# Designing a minibinder against a Bacillus ArpU family regulator

The target was an ArpU family phage packaging/lysis transcriptional regulator from Bacillus, possibly a single domain of the protein. The binding site comprised its N-terminal strand and a neighbouring surface of helices and loops.

Target sequence: MHLLLIEPSKEQEDMIIKKVLNEFKKYERCLWVLGNKHYPKITSSYTLNESQRPVYNSYSSTESHAMANIEAYDFCSSILKKLERLKPDHRIIIYEYFLRLPKRSVQEICNELHITPSHFHRMKRTALIILGYAMGFAVEEIDESETEND

Starting 80-residue binder: MLPLSDEAEKKVKKIFKKYVKKNGIKYLNYVFAPDEDSKEDKKFQKKLIKIIVESQGGSKKDVKKFLKKKGSKIRIVFDD

The predicted pose of the binder on its target:
Amino acid sequence: MHLLLIEPSKEQEDMIIKKVLNEFKKYERCLWVLGNKHYPKITSSYTLNESQRPVYNSYSSTESHAMANIEAYDFCSSILKKLERLKPDHRIIIYEYFLRLPKRSVQEICNELHITPSHFHRMKRTALIILGYAMGFAVEEIDESETEND
Amino acid sequence: MLPLSDEAEKKVKKIFKKYVKKNGIKYLNYVFAPDEDSKEDKKFQKKLIKIIVESQGGSKKDVKKFLKKKGSKIRIVFDD
Repeated sequence: MHLLLIEPSKEQEDMIIKKVLNEFKKYERCLWVLGNKHYPKITSSYTLNESQRPVYNSYSSTESHAMANIEAYDFCSSILKKLERLKPDHRIIIYEYFLRLPKRSVQEICNELHITPSHFHRMKRTALIILGYAMGFAVEEIDESETEND
Repeated sequence: MLPLSDEAEKKVKKIFKKYVKKNGIKYLNYVFAPDEDSKEDKKFQKKLIKIIVESQGGSKKDVKKFLKKKGSKIRIVFDD
């Protein structure tokens, strides 16, 4: 087990967050491929509902089209499953603001959670960083306050 | 990268499991980034840093010095 105790710069964190946002853009493209009826659902606790994997053999005239739908579903499912690494309020923020169609506004989410907009943005940033590490994105450079690479 | 002793690793895993259960996290991936508005996260961060610093022979003074560093954005990431 390797412990990595890091103190990333704002620029390093912004790079990780950008990669997560790119994954969310892919998530949205995959939802478009699947259509509203066929994309994976979440539970009331904002985690993947694994009971509804769609069947594609009746909708596709080609194997390549069926494979694209399976791949899109599996990608979206993988993103929703990563929400399991977050606190409940973080899950709500990530799903409602980035993943849901239609997306909810900052004001709507803040009213539901009883938080201010500045508190929302701090929680959002923390959640994005946790997801970035969970997706395998890492800061390669570590400042002089940490030990050297072995 | 600082390898933990087996004893320190056991302590870290134990407190992470408690933290995850208490905070409604459904999957333990040993990633920690403190929520700035959470007193509980600040306490948990201090516990983790204490275990790490003391496992390397550090003192209570060294723990305080580490916690005084600017940039409360310390991240703890384990490769399991």

All structures and outcomes here were computed, and none was tested experimentally.

## Round 1

Replacing I with E at position 74 brought a large loss in predicted binding. The binder's loop residue I74 had rested against target L5, whereas the variant could not be placed reliably on the target. A charge probably suited this hydrophobic spot poorly.

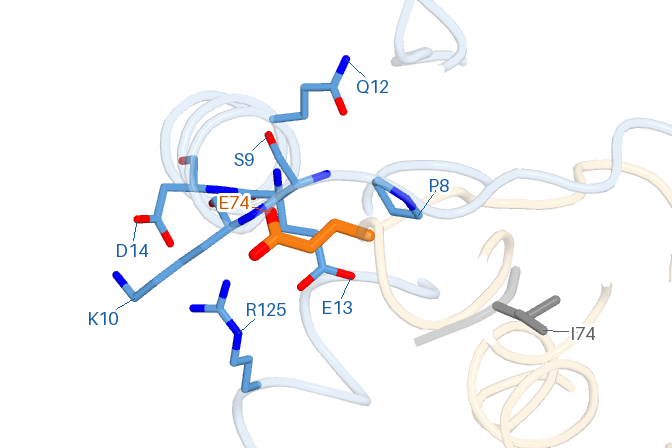
I to E at position 74, overlaid on the earlier pose near target P8 and E13, with the old side chain gray, the new one orange and target residues blue. The close-ups each come from a single predicted structure, whose polar contacts are dashed; the text goes by what most predictions agree on, which may be fewer bonds.

## Round 2

With M to Y at position 1, K to T at 73 and R to M at 75, predicted binding moved downward. In the binder's second strand, R75 had formed a salt bridge with target E13, a backbone hydrogen bond with I6 and packing contacts with I6, P8 and Y133. Uncharged M75 kept only the I6 packing, a plausible cause, since the other replacements preserved their contacts.

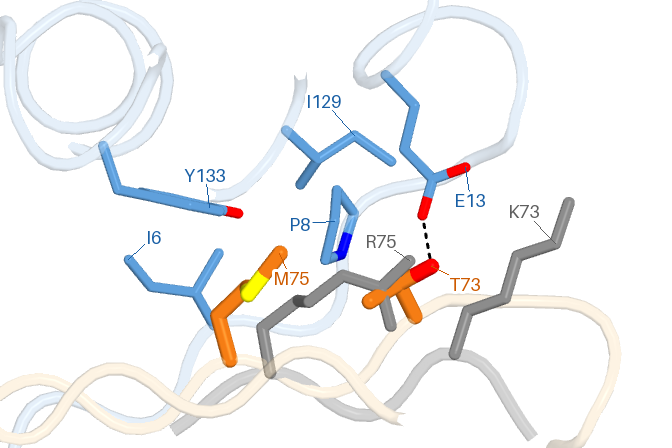
R to M at position 75 and K to T at 73, with target I6, P8, E13 and Y133.

## Round 3

M to N at position 1, L to F at 2 and D to F at 37 were a major predicted setback. Binder F2 gained a backbone bond to target L3, and binder N1 shifted from target L4 to H2. Loop residue F37 lay against target H119 and R122 but lacked the aspartate's salt bridge to R122, which may have contributed.

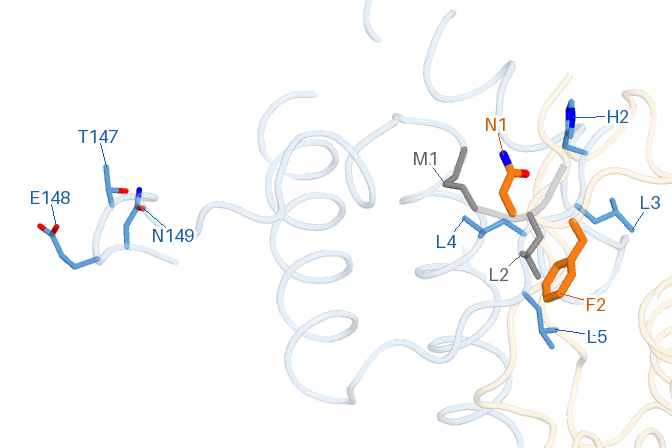
M to N at position 1 and L to F at 2, with target H2 through L5.

## Round 4

I to E at position 52, K to L at 73 and V to I at 77 produced a loss in predicted binding. The binder's backbone pairing shifted: L73 bonded to target I6, and I77 to H2 instead of L4. Binder E52, in the second helix, also brought a charge against target L3 and L5. Either change could have been costly.

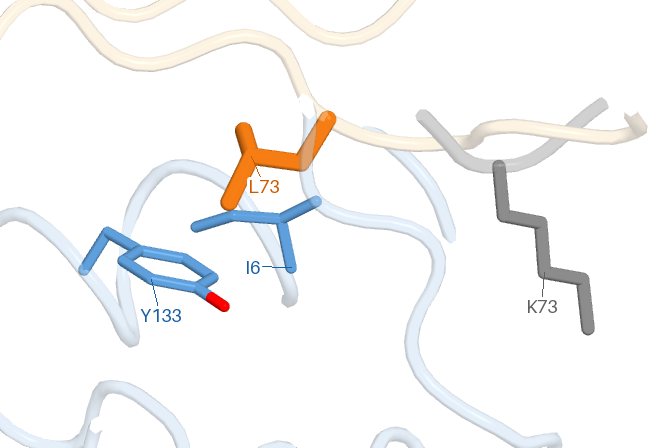
K to L at position 73, with target I6 and Y133.

## Round 5

After M to Y at position 1, G to Y at 24 and K to Q at 26, predicted binding fell. Binder Y24 and Q26 kept their backbone bonds to target R91 and E84, but Q26 lost the R91 packing, and neighbouring Y27 left target E84 and R85. The loop may have been unsettled, although no replacement was isolated.

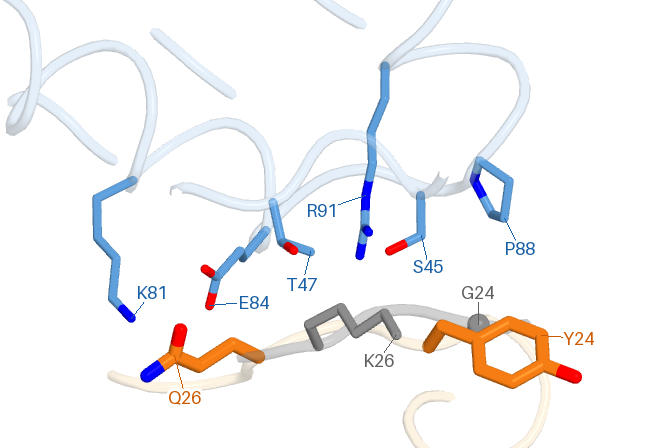
K to Q at position 26 and G to Y at 24, with target E84, P88 and R91.

## Round 6

Y to S at position 27, K to R at 70 and D to E at 79 were a predicted improvement, and all were carried forward. In the binder's third helix, K70 had only grazed target E7, whereas R70 formed a salt bridge with it. Binder E79 kept the backbone bond to target H2, while S27 stayed against R85 but gave up E84. The new charge pair was an attractive explanation, though the credit belonged to the set.

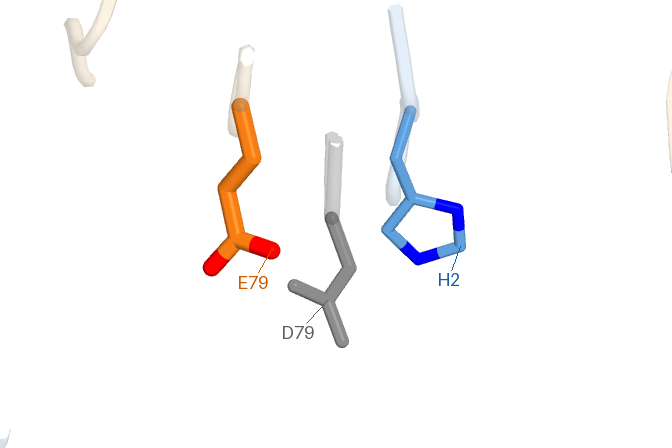
D to E at position 79, with target H2.

## Round 7

I to L at position 74 was predicted to be binding-neutral and was not kept. In the best design so far, binder I74 touched target E7; leucine touched both E7 and L5. Unlike the earlier glutamate, a similar hydrophobic side chain appeared acceptable.

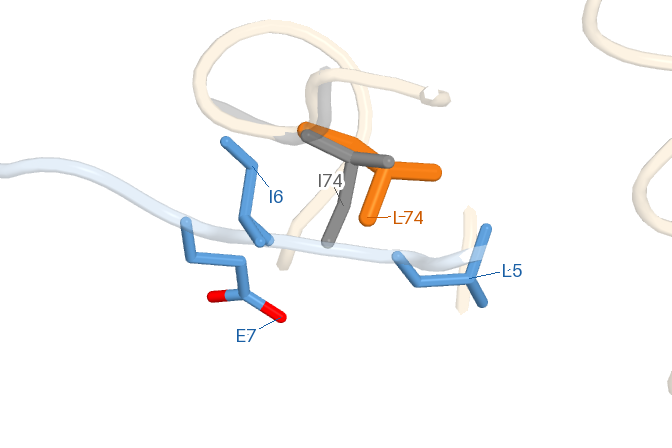
I to L at position 74, with target L5, I6 and E7.

## Round 8

With V to Q at position 12, K to R at 26 and D to S at 35, predicted binding dropped steeply. Binder S35 lost the aspartate's salt bridge to target K87 and hydrogen bond to H90. Binder R26 gained a hydrogen bond to target T47 but approached the like-charged R91, and polar Q12 lay against target L3. Each was a possible liability.

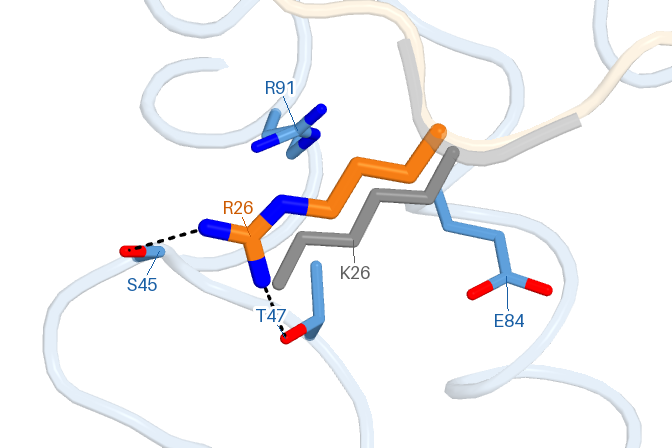
K to R at position 26, with target T47, E84 and R91.

## Round 9

K to R at position 13, I to Q at 25 and D to N at 37 amounted to a severe predicted setback. Binder I25 had packed against target R85 and K87, but Q25 only brushed K87. Neutral N37 lost the bridge to target R122, and R13 largely withdrew from target M1. Packing and charge pairing thus suffered together.

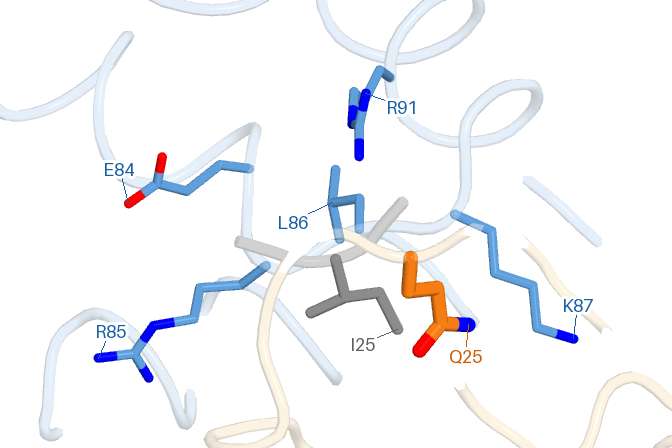
I to Q at position 25, with target R85, K87 and R91.

## Round 10

E to K at position 36, D to E at 37 and E to M at 79 caused a large loss in predicted binding. Binder E37 kept its bridge to target R122, and M79 its backbone bond to H2. Binder E36 had touched target R122, but K36 made no lasting contact, perhaps because the positive charges repelled.

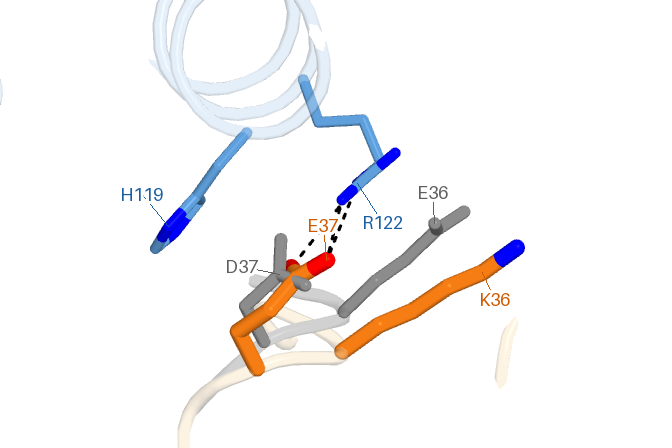
D to E at position 37 and E to K at 36, with target H119 and R122.

## Round 11

E to I at position 9 sent predicted binding sharply downward. In the binder's first helix, isoleucine packed against target M1, which glutamate had merely grazed. However, binder F16, S27 and V77 lost contact with target M1, R85 and L4, respectively. The local gain apparently came at the expense of the wider fit.

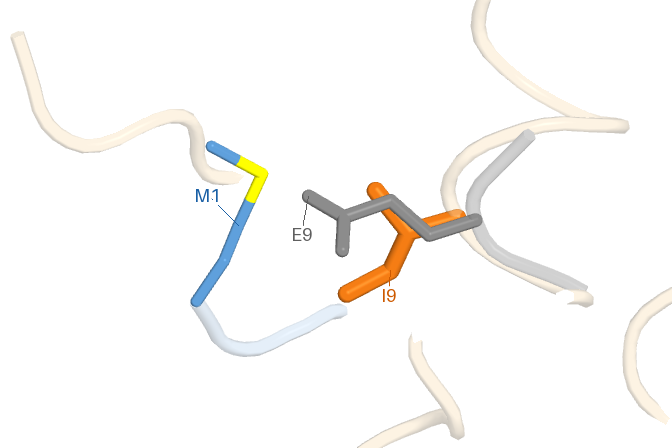
E to I at position 9, with target M1.

## Round 12

L to A at position 4 was a predicted setback. The binder's L4 had no persistent target contact, while alanine packed against target L3 and bonded to its backbone. Binder F16 left target M1 and binder Y30 left I130, suggesting that the leucine had supported the interface indirectly.

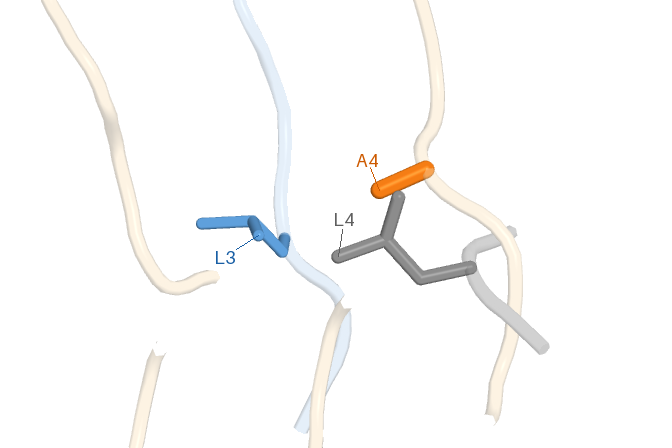
L to A at position 4, with target L3.

## Round 13

Y to Q at position 30, R to K at 75 and F to L at 78 gave a heavy loss in predicted binding. Binder Q30 lost the tyrosine's packing on target I130. Binder K75 kept the E13 salt bridge but lost P8, while L78 still touched target M1 and L3. Reduced packing in the binder's strands may have been responsible.

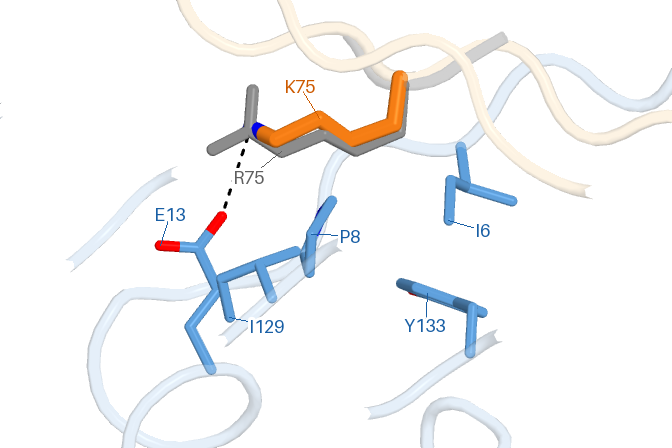
R to K at position 75, with target I6, P8 and E13.

## Round 14

K to D at position 13 moved predicted binding upward, and the replacement was carried forward. Both side chains, in the binder's first helix, packed against target M1, so the contacts did not explain the gain. An acid may have suited the target's nearby amino terminus or the lysine-rich binder helix.

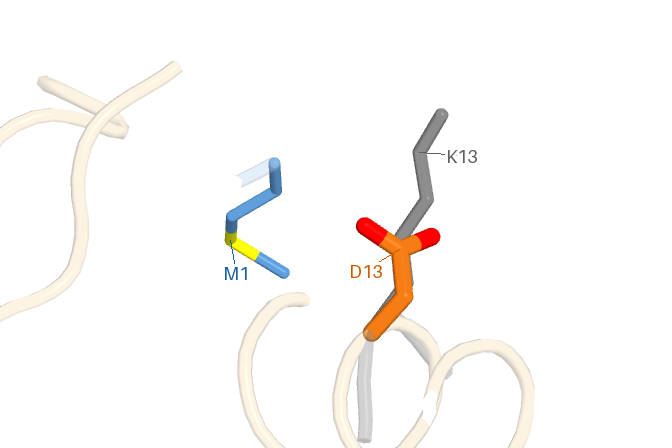
K to D at position 13, with target M1.

## Round 15

Y to M at position 19 was a step back for predicted binding. The first-helix tyrosine had lightly touched target K87, whereas methionine had no stable contact. Binder Y30 also moved from target I130 to R85, so the ring at position 19 may have helped position its neighbours.

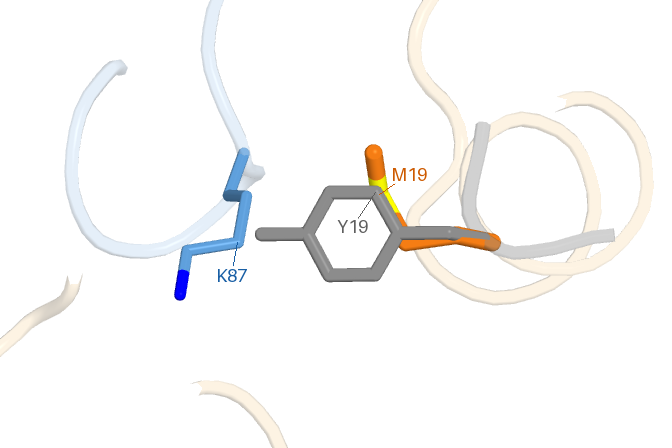
Y to M at position 19, with target K87.

## Round 16

R to S at position 70 resulted in a large predicted loss. Short, uncharged serine scarcely reached target E7, giving up both the arginine's packing and its salt bridge. Although contacts also shifted elsewhere, this single replacement supported a role for that charge pair.

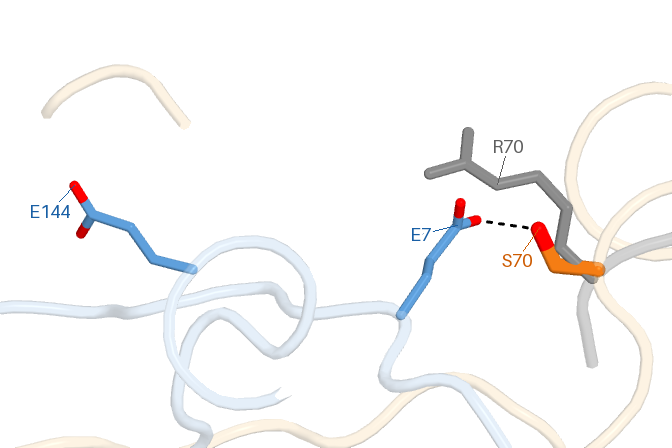
R to S at position 70, with target E7 and E144.

## Round 17

With D to T at position 13, E to N at 36 and Q to G at 56, predicted binding declined. Binder T13 still touched target M1, but N36 left target R122 and binder D35 lost its K87 bridge. Position 56 stayed clear of the target, though glycine can destabilize a helix. The causes could not be separated.

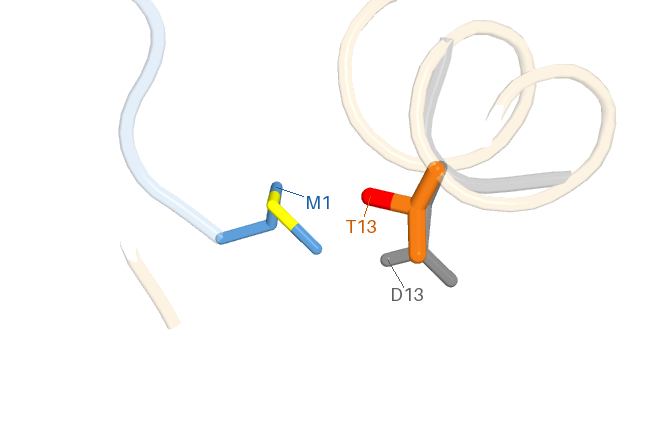
D to T at position 13, with target M1.

## Round 18

S to D at position 38 was a neutral change in predicted binding and was not kept. The loop serine had only skimmed target K87, while aspartate formed a salt bridge with it. Binder D35 and D41 already paired with that lysine, so another acid probably added little.

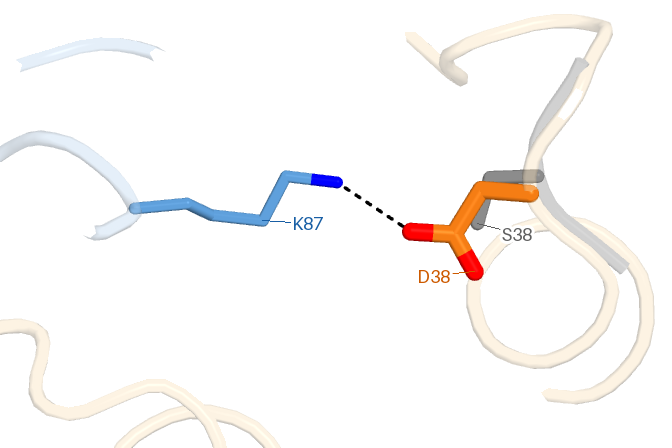
S to D at position 38, with target K87.

## Round 19

D to E at position 37 was a loss for predicted binding. Glutamate preserved the contact with target H119 and the bridge to R122, but binder A33 left target I130 and binder D35 lost its K87 bridge. The longer side chain may have displaced the loop.

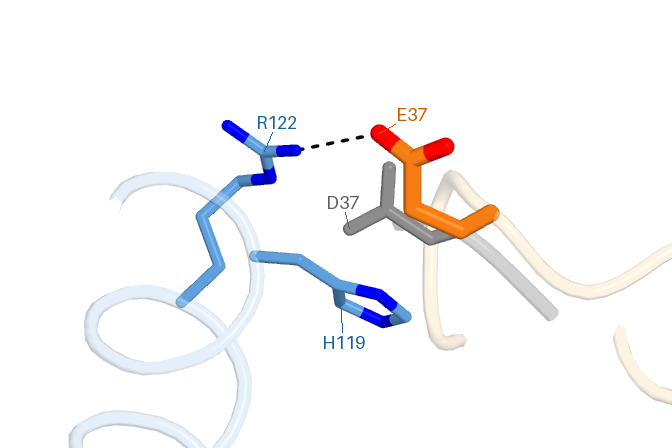
D to E at position 37, with target H119 and R122.

## What the target wanted from a binder

The best design came from round 14 and carried K to D at position 13, Y to S at 27, K to R at 70 and D to E at 79. Its interface was modelled confidently, and its predicted binding was far better than that of the starting design.

Final sequence: MLPLSDEAEKKVDKIFKKYVKKNGIKSLNYVFAPDEDSKEDKKFQKKLIKIIVESQGGSKKDVKKFLKKRGSKIRIVFED

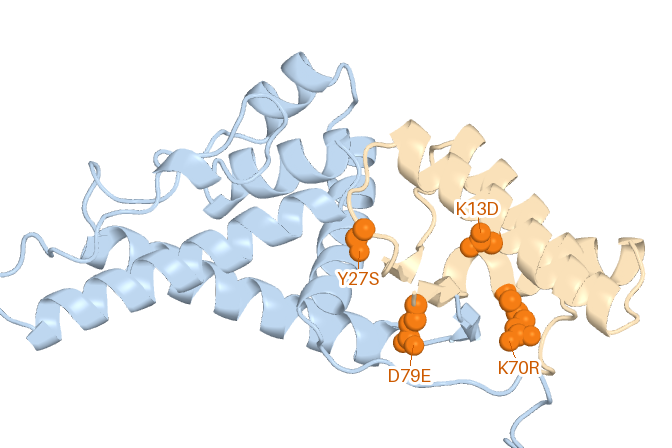
The final complex, with the target pale blue, the binder pale orange and side chains that differ from the start as orange spheres.

The predictions favored a binder strand whose positions 75, 77 and 79 paired with the backbone of target I6, L4 and H2. Hydrophobic binder residues V12, F16, I52, I76 and F78 covered target M1, L3 and L5. Nearby, the preferred side chains were isoleucine or leucine at binder position 74, aspartate at 13, and arginines at 70 and 75 to meet target E7 and E13.

Across the helical surface, the predictions favored acids facing the target's basic residues: binder D35 and D41 at K87, and E36 and the short D37 at R122. Binder I25 supplied packing against target R85 and K87, and Y30 against I130.

The predictions argued against a charge at binder position 74, a longer acid at 37, serine at 70, and the trimming of apparently supporting residues such as binder L4 and Y19. They also gave no reason to add contacts for their own sake, especially when these disturbed the existing fit.